Reading the interface of a nanobody designed against CheW

The target is CheW from Methylophaga sp., a chemotaxis protein of the family that couples bacterial chemoreceptors to the kinase CheA. The site lies mostly on its beta strands and mixes hydrophobic side chains with a few polar ones.

Target sequence: MSDLKQIADHENALDLYFNDMFAEPMHDIVTSQAKHVTKDDHSTAFQALLIDINGLQLAIRTEEVKAILPWPETSLEQTPDTAHNELVMGLYNYASQQLKVINTANIVLPLEHRHNLATPSFLIIIGQGNFALSCHKINTVINLLPEDIRWRKNMTSRPWLAGIAMKKNCSIVSLDGLVNLLSPINLA

Starting nanobody: QVQLQESGGGLVQAGGSLRLSCAASEHNDPIFIAGWFRQAPGKEREFVAAISTVNGSTYYADSVKGRFTISRDNAKRTQYLQMSSLKPEDTAVYYCAAQQYDTGRLPPEEYDYWGQGTQVTVSS

A model of the two together, with the target as the first chain:
Amino acid sequence: MSDLKQIADHENALDLYFNDMFAEPMHDIVTSQAKHVTKDDHSTAFQALLIDINGLQLAIRTEEVKAILPWPETSLEQTPDTAHNELVMGLYNYASQQLKVINTANIVLPLEHRHNLATPSFLIIIGQGNFALSCHKINTVINLLPEDIRWRKNMTSRPWLAGIAMKKNCSIVSLDGLVNLLSPINLA
Amino acid sequence: QVQLQESGGGLVQAGGSLRLSCAASEHNDPIFIAGWFRQAPGKEREFVAAISTVNGSTYYADSVKGRFTISRDNAKRTQYLQMSSLKPEDTAVYYCAAQQYDTGRLPPEEYDYWGQGTQVTVSS
Repeated sequence: MSDLKQIADHENALDLYFNDMFAEPMHDIVTSQAKHVTKDDHSTAFQALLIDINGLQLAIRTEEVKAILPWPETSLEQTPDTAHNELVMGLYNYASQQLKVINTANIVLPLEHRHNLATPSFLIIIGQGNFALSCHKINTVINLLPEDIRWRKNMTSRPWLAGIAMKKNCSIVSLDGLVNLLSPINLA
Repeated sequence: QVQLQESGGGLVQAGGSLRLSCAASEHNDPIFIAGWFRQAPGKEREFVAAISTVNGSTYYADSVKGRFTISRDNAKRTQYLQMSSLKPEDTAVYYCAAQQYDTGRLPPEEYDYWGQGTQVTVSS
């Protein structure tokens, strides 16, 4: 190996982060299977939309995607609640209701990759149309087989991360976990 | 910039079938809605069919439901319109179109890219 392998590479740094997401803390080794049973249907293949957050690929079930909109040309609306919440970028009006726009990068990226990001290119309306994800790039729709996913058992540290599909180099998003992450911060 | 090219148009007798194809150039911009429109002489361009590239949902104008089928091969970036039970009223220039977003809206102003059109003529 040459000395040049120490030259910083943003892609390599994100690869290391991706692999570290797979590791779980040693606590909670003794588990009750019944206590952590309500994951999404883990036995059935499903389709997912691959999105990219500054080099990190996320997979969102296509059935959870309601719309894919351009990033607004004007600033998102702010309230005192959203201004104090770094996980929310602001509010967006969609289908006669006001949606919280999730700061996806601030949730899923390592801290050193969260600053000075370009403006997102897309709003992805998710769930029952009551939240929006910010993202920079949308890739493609893939089929995910349950045997190719390593599902997380304990999601306390990263509740948005349901599992990892190593062959597809993507992290499976738990929509419920993502939304619940917002609840302690005065979810309206 | 996405370039769309139709093929498969031509002359067909009433009751016949025809399959239109539309290939998209290689592009960096995503396409989330693939669609077909048509325009008869002296009439406004009208919606025919659309398909979501994300979840495969299809949409049809009432005038073609049950006779036309839209499909998409995402790997080939190609959409198809299978036309059956053709009527003289189906005579028009057919345009493929695409949206780079999925807003849930289907009128022509929501489409960002358009093909050159291909003539379909249904003789009685």

Every structure and outcome here is computed, with no measurement of affinity behind it. Residues are numbered sequentially along each chain, without an antibody numbering scheme.

At the start, the nanobody meets CheW through Pro30 and Phe32 in CDR1, Val54 in CDR2, and Tyr101, Asp102 and Thr103 in CDR3. All swaps are in the nanobody. Each mutant is made from the incumbent, the best design so far, and compared with it.

In CDR3, Tyr101 rests against CheW's Leu69, Pro70 and Phe122, while Asp102 touches target Ile68 and shares a backbone-to-backbone hydrogen bond with it. What happens with Y101I and D102N together?

Prediction: a large loss. The mutant cannot be placed reliably on CheW. Losing the ring or the charge could be responsible, and this pair cannot tell us which.

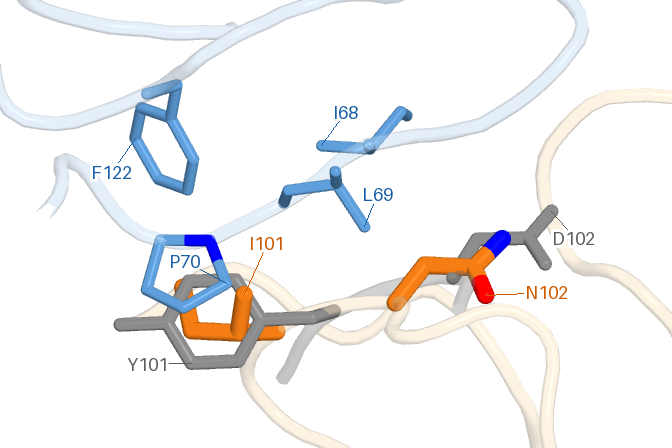
Y101I and D102N are laid onto the incumbent's pose, with old side chains gray, new ones orange, and target Ile68, Leu69, Pro70 and Phe122 blue. Only one of the repeated predictions is pictured each time, with dashes for its possible hydrogen bonds; the discussion ignores those that don't recur across predictions.

Phe32 in CDR1 lies against target Ile68 and Ile138, sharing Ile68 with the binder's Asp102. How does the design fare if F32M puts a flexible chain in place of the ring and D102E lengthens the acid?

Prediction: the modelled interaction gets much weaker, and no dependable pose emerges. Both swaps may disturb the fit around target Ile68, but their effects cannot be separated.

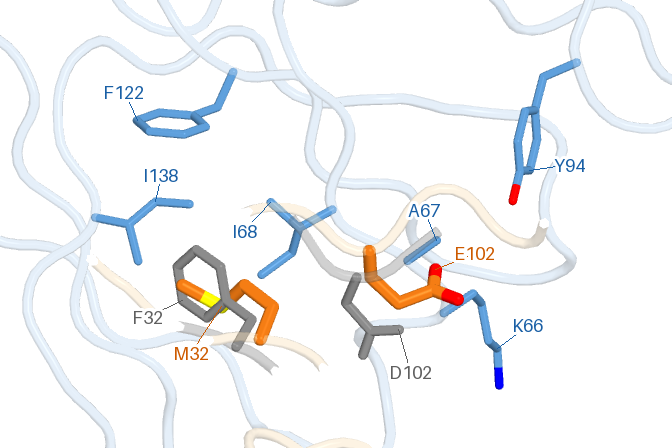
F32M and D102E are shown with target Lys66, Ala67, Ile68, Tyr94, Phe122 and Ile138.

What about Y101V alone, which sets a small, branched side chain where tyrosine meets target Leu69, Pro70 and Phe122?

Prediction: this mutant ranks far lower, and its placement is uncertain. Here the loss belongs to position 101. Valine is probably too short to cover the patch that the ring spans.

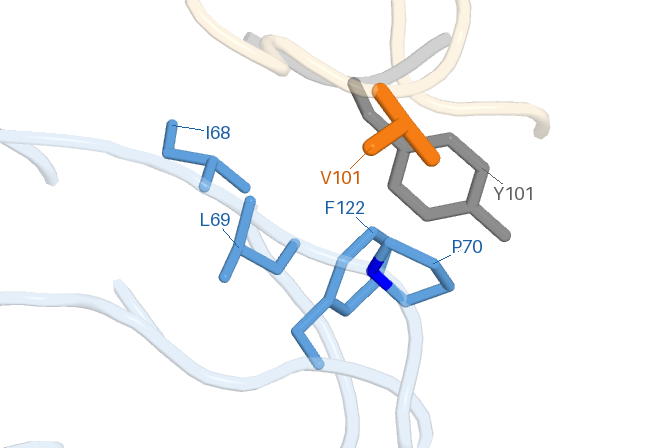
Y101V is overlaid on the incumbent's pose beside target Ile68, Leu69, Pro70 and Phe122.

Leucine reaches farther than valine. Can Y101L stand in for tyrosine against the same target residues?

Prediction: again a large loss, with no trustworthy pose. Hydrophobicity alone seems insufficient. A flat aromatic face can stack on proline and meet a phenylalanine ring in ways that an aliphatic chain cannot, which may be what this patch favors.

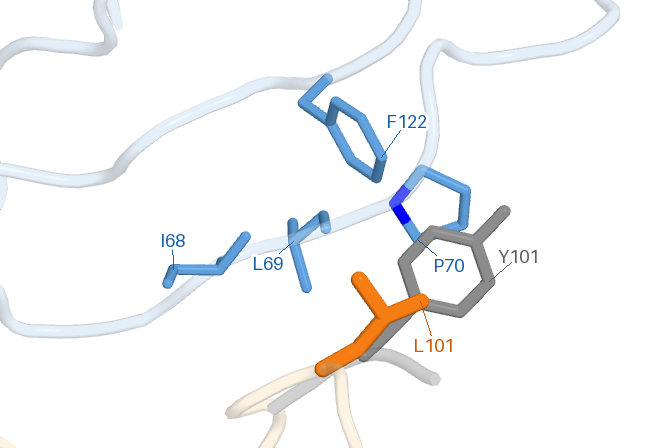
Y101L appears with target Ile68, Leu69, Pro70 and Phe122.

Now put leucine in CDR1, where Phe32 contacts target Ile68 and Ile138. What does F32L do?

Prediction: the ranking is about unchanged, and the incumbent stays. Leu32 keeps Ile68 but gives up Ile138, while the binder's Thr103 gains a backbone hydrogen bond to target Tyr94. A fairly large aliphatic group seems acceptable here, although the new bond may be offsetting some lost packing.

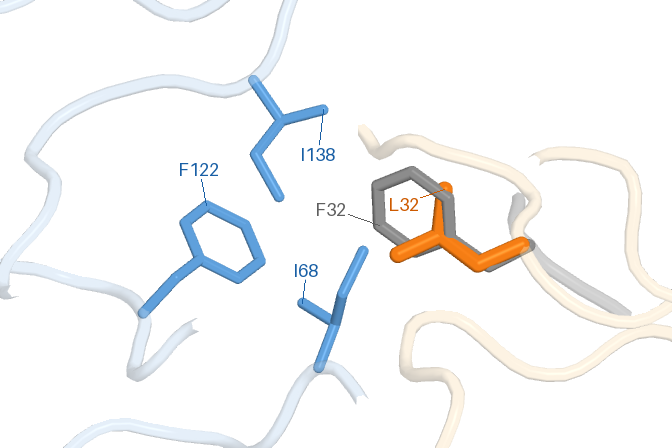
F32L is drawn beside target Ile68, Phe122 and Ile138.

Asn28 in CDR1 makes no lasting contact with CheW. Does shortening it through N28S matter?

Prediction: a gain, and this mutant becomes the incumbent. Ser28 makes no lasting contact either, so the contacts do not explain the result. An effect on the shape of the loop is one possibility.

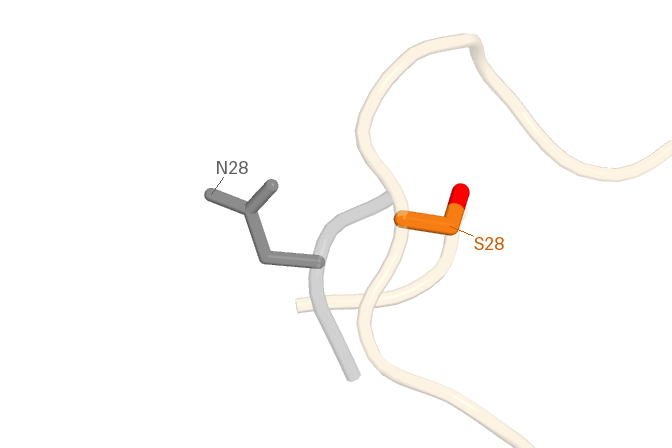
N28S is shown with no target residue near enough to draw.

Pro107 and Pro108 in CDR3 also have no steady hold on the target. What follows when P107G and P108E replace these rigid residues with a flexible one and an acidic one?

Prediction: the mutant ranks higher, and both swaps join N28S in the incumbent. Neither new residue settles against CheW. Removing the prolines may let CDR3 adopt a more suitable shape, but neither swap can be credited alone.

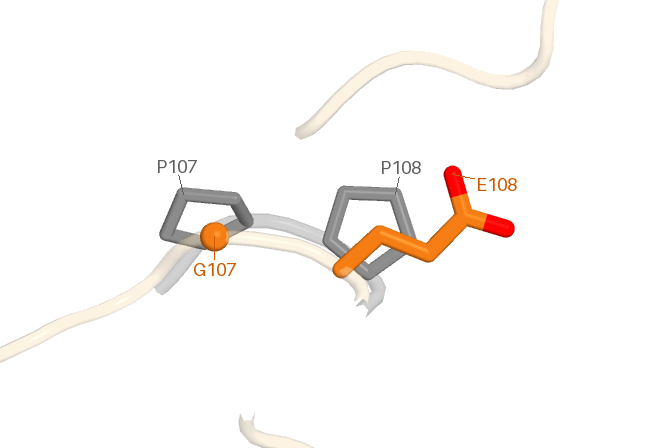
P107G and P108E are shown with no target residue within drawing range.

Suppose S28N and G107P restore the original residues at those positions, both free of steady target contact, while Glu108 stays. Where does that mutant rank?

Prediction: far lower, so Ser28 and Gly107 are kept. The restored residues still do not engage CheW, and the binder's Asp102 even gains packing against target Ile68, leaving the loss unexplained by contacts. Ser28, Gly107 or both appear to matter indirectly.

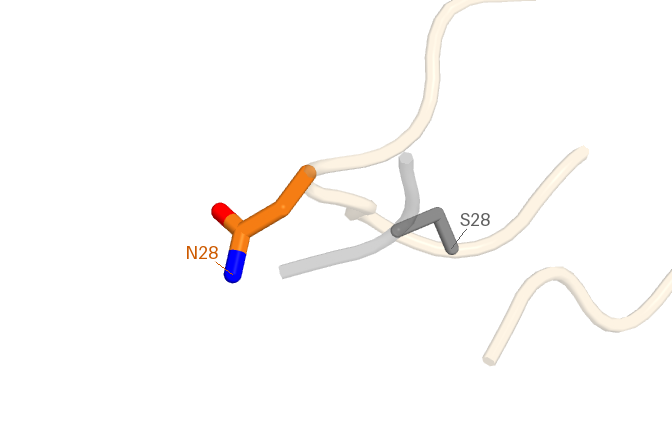
S28N is shown with no target residue close enough to include.

Gln100 in CDR3 only grazes target Phe122. What comes of offering that ring an aromatic partner through Q100Y?

Prediction: the modelled interaction becomes much weaker. Tyr100 does pack against Phe122, so an added contact is no guarantee of a gain. The bulkier residue might disturb its own loop, but the contacts reveal no cause.

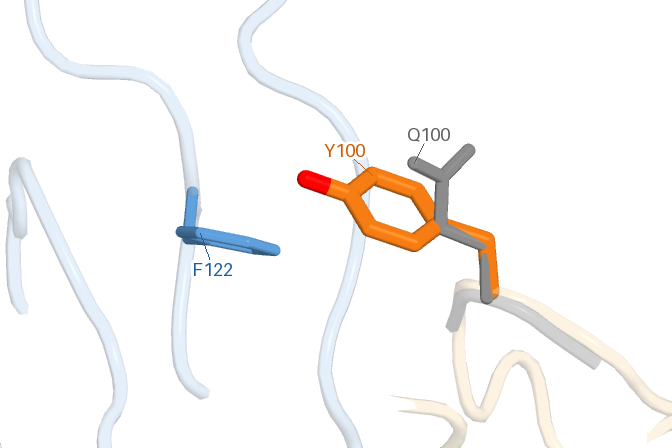
Q100Y is pictured next to target Phe122.

In the incumbent, Pro30 of CDR1 lightly brushes target Ile138 and Asn139. How does P30F, with its larger hydrophobic surface, compare?

Prediction: a large loss, and the nanobody has no well-defined position on CheW. There may be too little room for phenylalanine, or CDR1 may depend on the backbone restraint of proline.

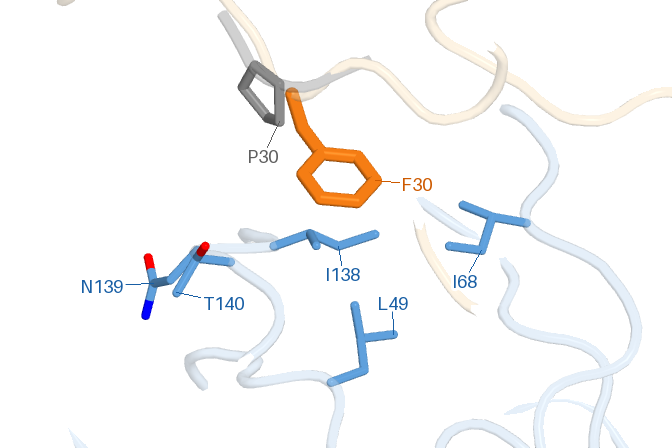
P30F is shown among target Leu49, Ile68, Ile138, Asn139 and Thr140.

Phe32 sits on target Ile68 and Ile138, and Tyr101 on target Leu69, Pro70 and Phe122. What if F32Q and Y101K exchange these rings for an amide and a positive charge?

Prediction: the mutant ranks far lower and lacks a reliable pose. Burying such groups against nonpolar residues is probably costly, although the share of each swap is unknown.

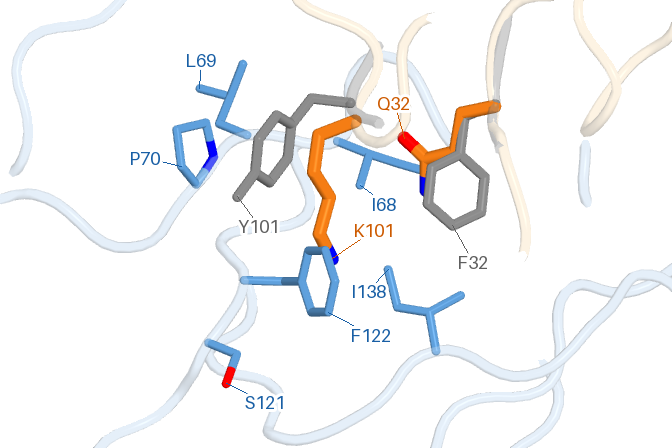
F32Q and Y101K are laid onto the incumbent's pose near target Ile68, Leu69, Pro70, Ser121, Phe122 and Ile138.

Over in CDR2, Asn55 makes only glancing contact with target Thr62 and Val65. What does N55R, a long and positively charged replacement, do there?

Prediction: the modelled interaction gets stronger, and N55R enters the incumbent. Arg55 lies against target Val65 and Lys66. The binder's Val54 also gains packing on target Leu49 and Ile68, as does Asp102 on Ile68. Since arginine and lysine carry like charges, the benefit more plausibly comes from the reach of the side chain and a closer fit nearby.

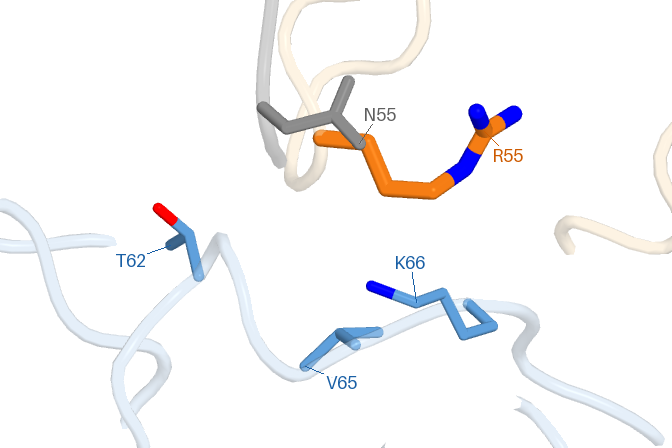
N55R is drawn with target Thr62, Val65 and Lys66.

Its CDR2 neighbor Val54 now nestles among target Leu49, Thr62, Val65, Ile68 and Val141. What is the effect of V54G, which removes the side chain and frees the backbone?

Prediction: a large loss, with no convincing placement on CheW. Valine likely fills a mostly hydrophobic hollow that glycine leaves empty, and a looser loop may add to the cost.

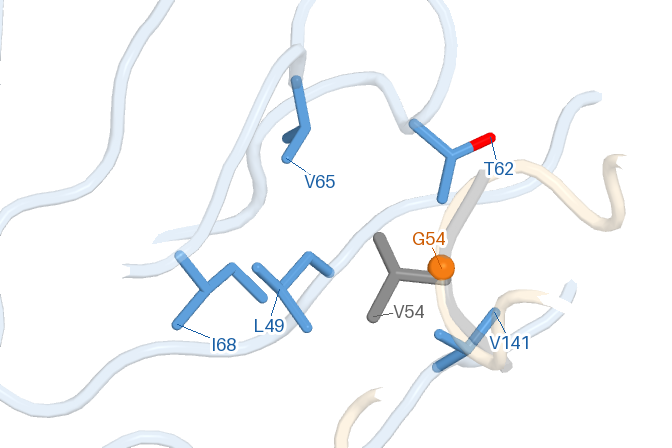
V54G is overlaid on the incumbent's pose amid target Leu49, Thr62, Val65, Ile68 and Val141.

In this incumbent, Phe32 touches target Phe122 as well as Ile68 and Ile138. How does the smaller hydrophobic residue of F32V fare?

Prediction: it ranks lower. Val32 retains only Ile68, and the pose shifts, with the binder's Pro30 settling on target Ile138 while Val54 loses Ile68. Valine probably reaches too short a distance. The longer leucine is tolerated, though in the starting design.

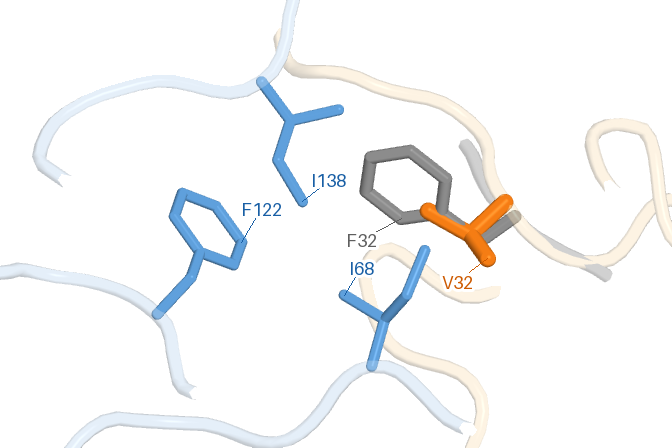
F32V appears beside target Ile68, Phe122 and Ile138.

And F32Y, which keeps the ring that meets target Ile68, Phe122 and Ile138 and adds a hydroxyl?

Prediction: the modelled interaction is much weaker. Tyr32 still contacts both isoleucines but no longer Phe122. The hydroxyl may be crowded or lack a hydrogen-bond partner in these nonpolar surroundings.

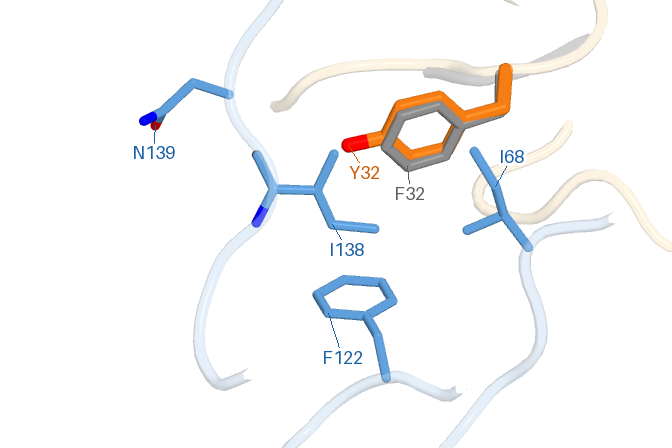
F32Y is shown with target Ile68, Phe122, Ile138 and Asn139.

Arg55 lies along target Val65 and Lys66, and Tyr101 covers target Leu69, Pro70 and Phe122. What results when R55Y adds a ring to CDR2 and Y101S takes one from CDR3?

Prediction: a large loss, leaving the pose unresolved. Given the other swaps at 101, serine is a likely cause, but R55Y cannot be judged separately.

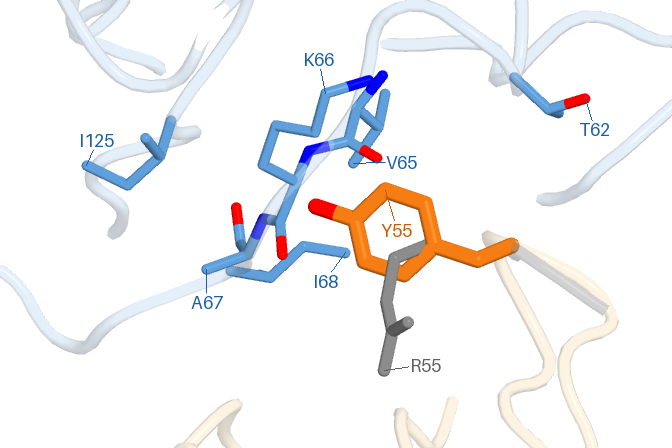
R55Y is laid onto the incumbent's pose near target Thr62, Val65, Lys66, Ala67, Ile68 and Ile125.

The best design overall carries N28S, N55R, P107G and P108E. It ranks far higher than the start, and its interface is predicted with confidence.

Final nanobody: QVQLQESGGGLVQAGGSLRLSCAASEHSDPIFIAGWFRQAPGKEREFVAAISTVRGSTYYADSVKGRFTISRDNAKRTQYLQMSSLKPEDTAVYYCAAQQYDTGRLGEEEYDYWGQGTQVTVSS

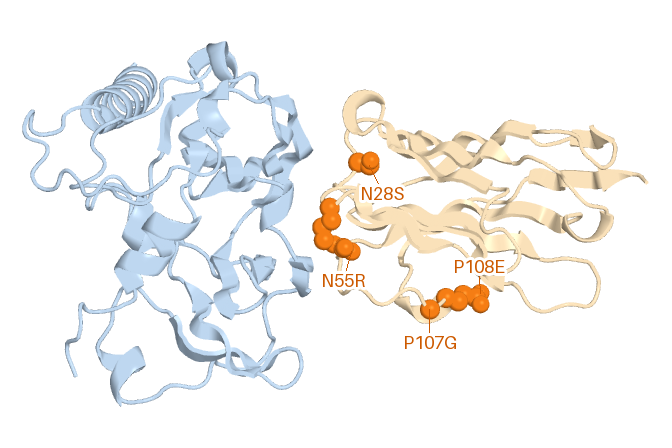
The final complex shows CheW in pale blue and the nanobody in pale orange, with side chains that differ from the start as orange spheres.

What, then, does CheW want from a binder? The predictions favor hydrophobic packing around target Ile68. On the nanobody, that means tyrosine at 101 over target Leu69, Pro70 and Phe122, valine at 54 among target Leu49, Thr62, Val65, Ile68 and Val141, and a large nonpolar residue at 32, where phenylalanine is retained and leucine ties it in the starting design. Asp102 supplies a backbone hydrogen bond to target Ile68, and Thr103 rests on target Leu69, although neither side chain is tested alone. Arginine is favored at 55, reaching target Val65 and Lys66. Away from the contacts, the predictions prefer Ser28 and the pairing of Gly107 with Glu108.

They argue against replacing Tyr101 with an aliphatic residue, stripping the side chain from Val54, shrinking Phe32 to valine or giving it a hydroxyl, and adding phenylalanine at 30 or tyrosine at 100.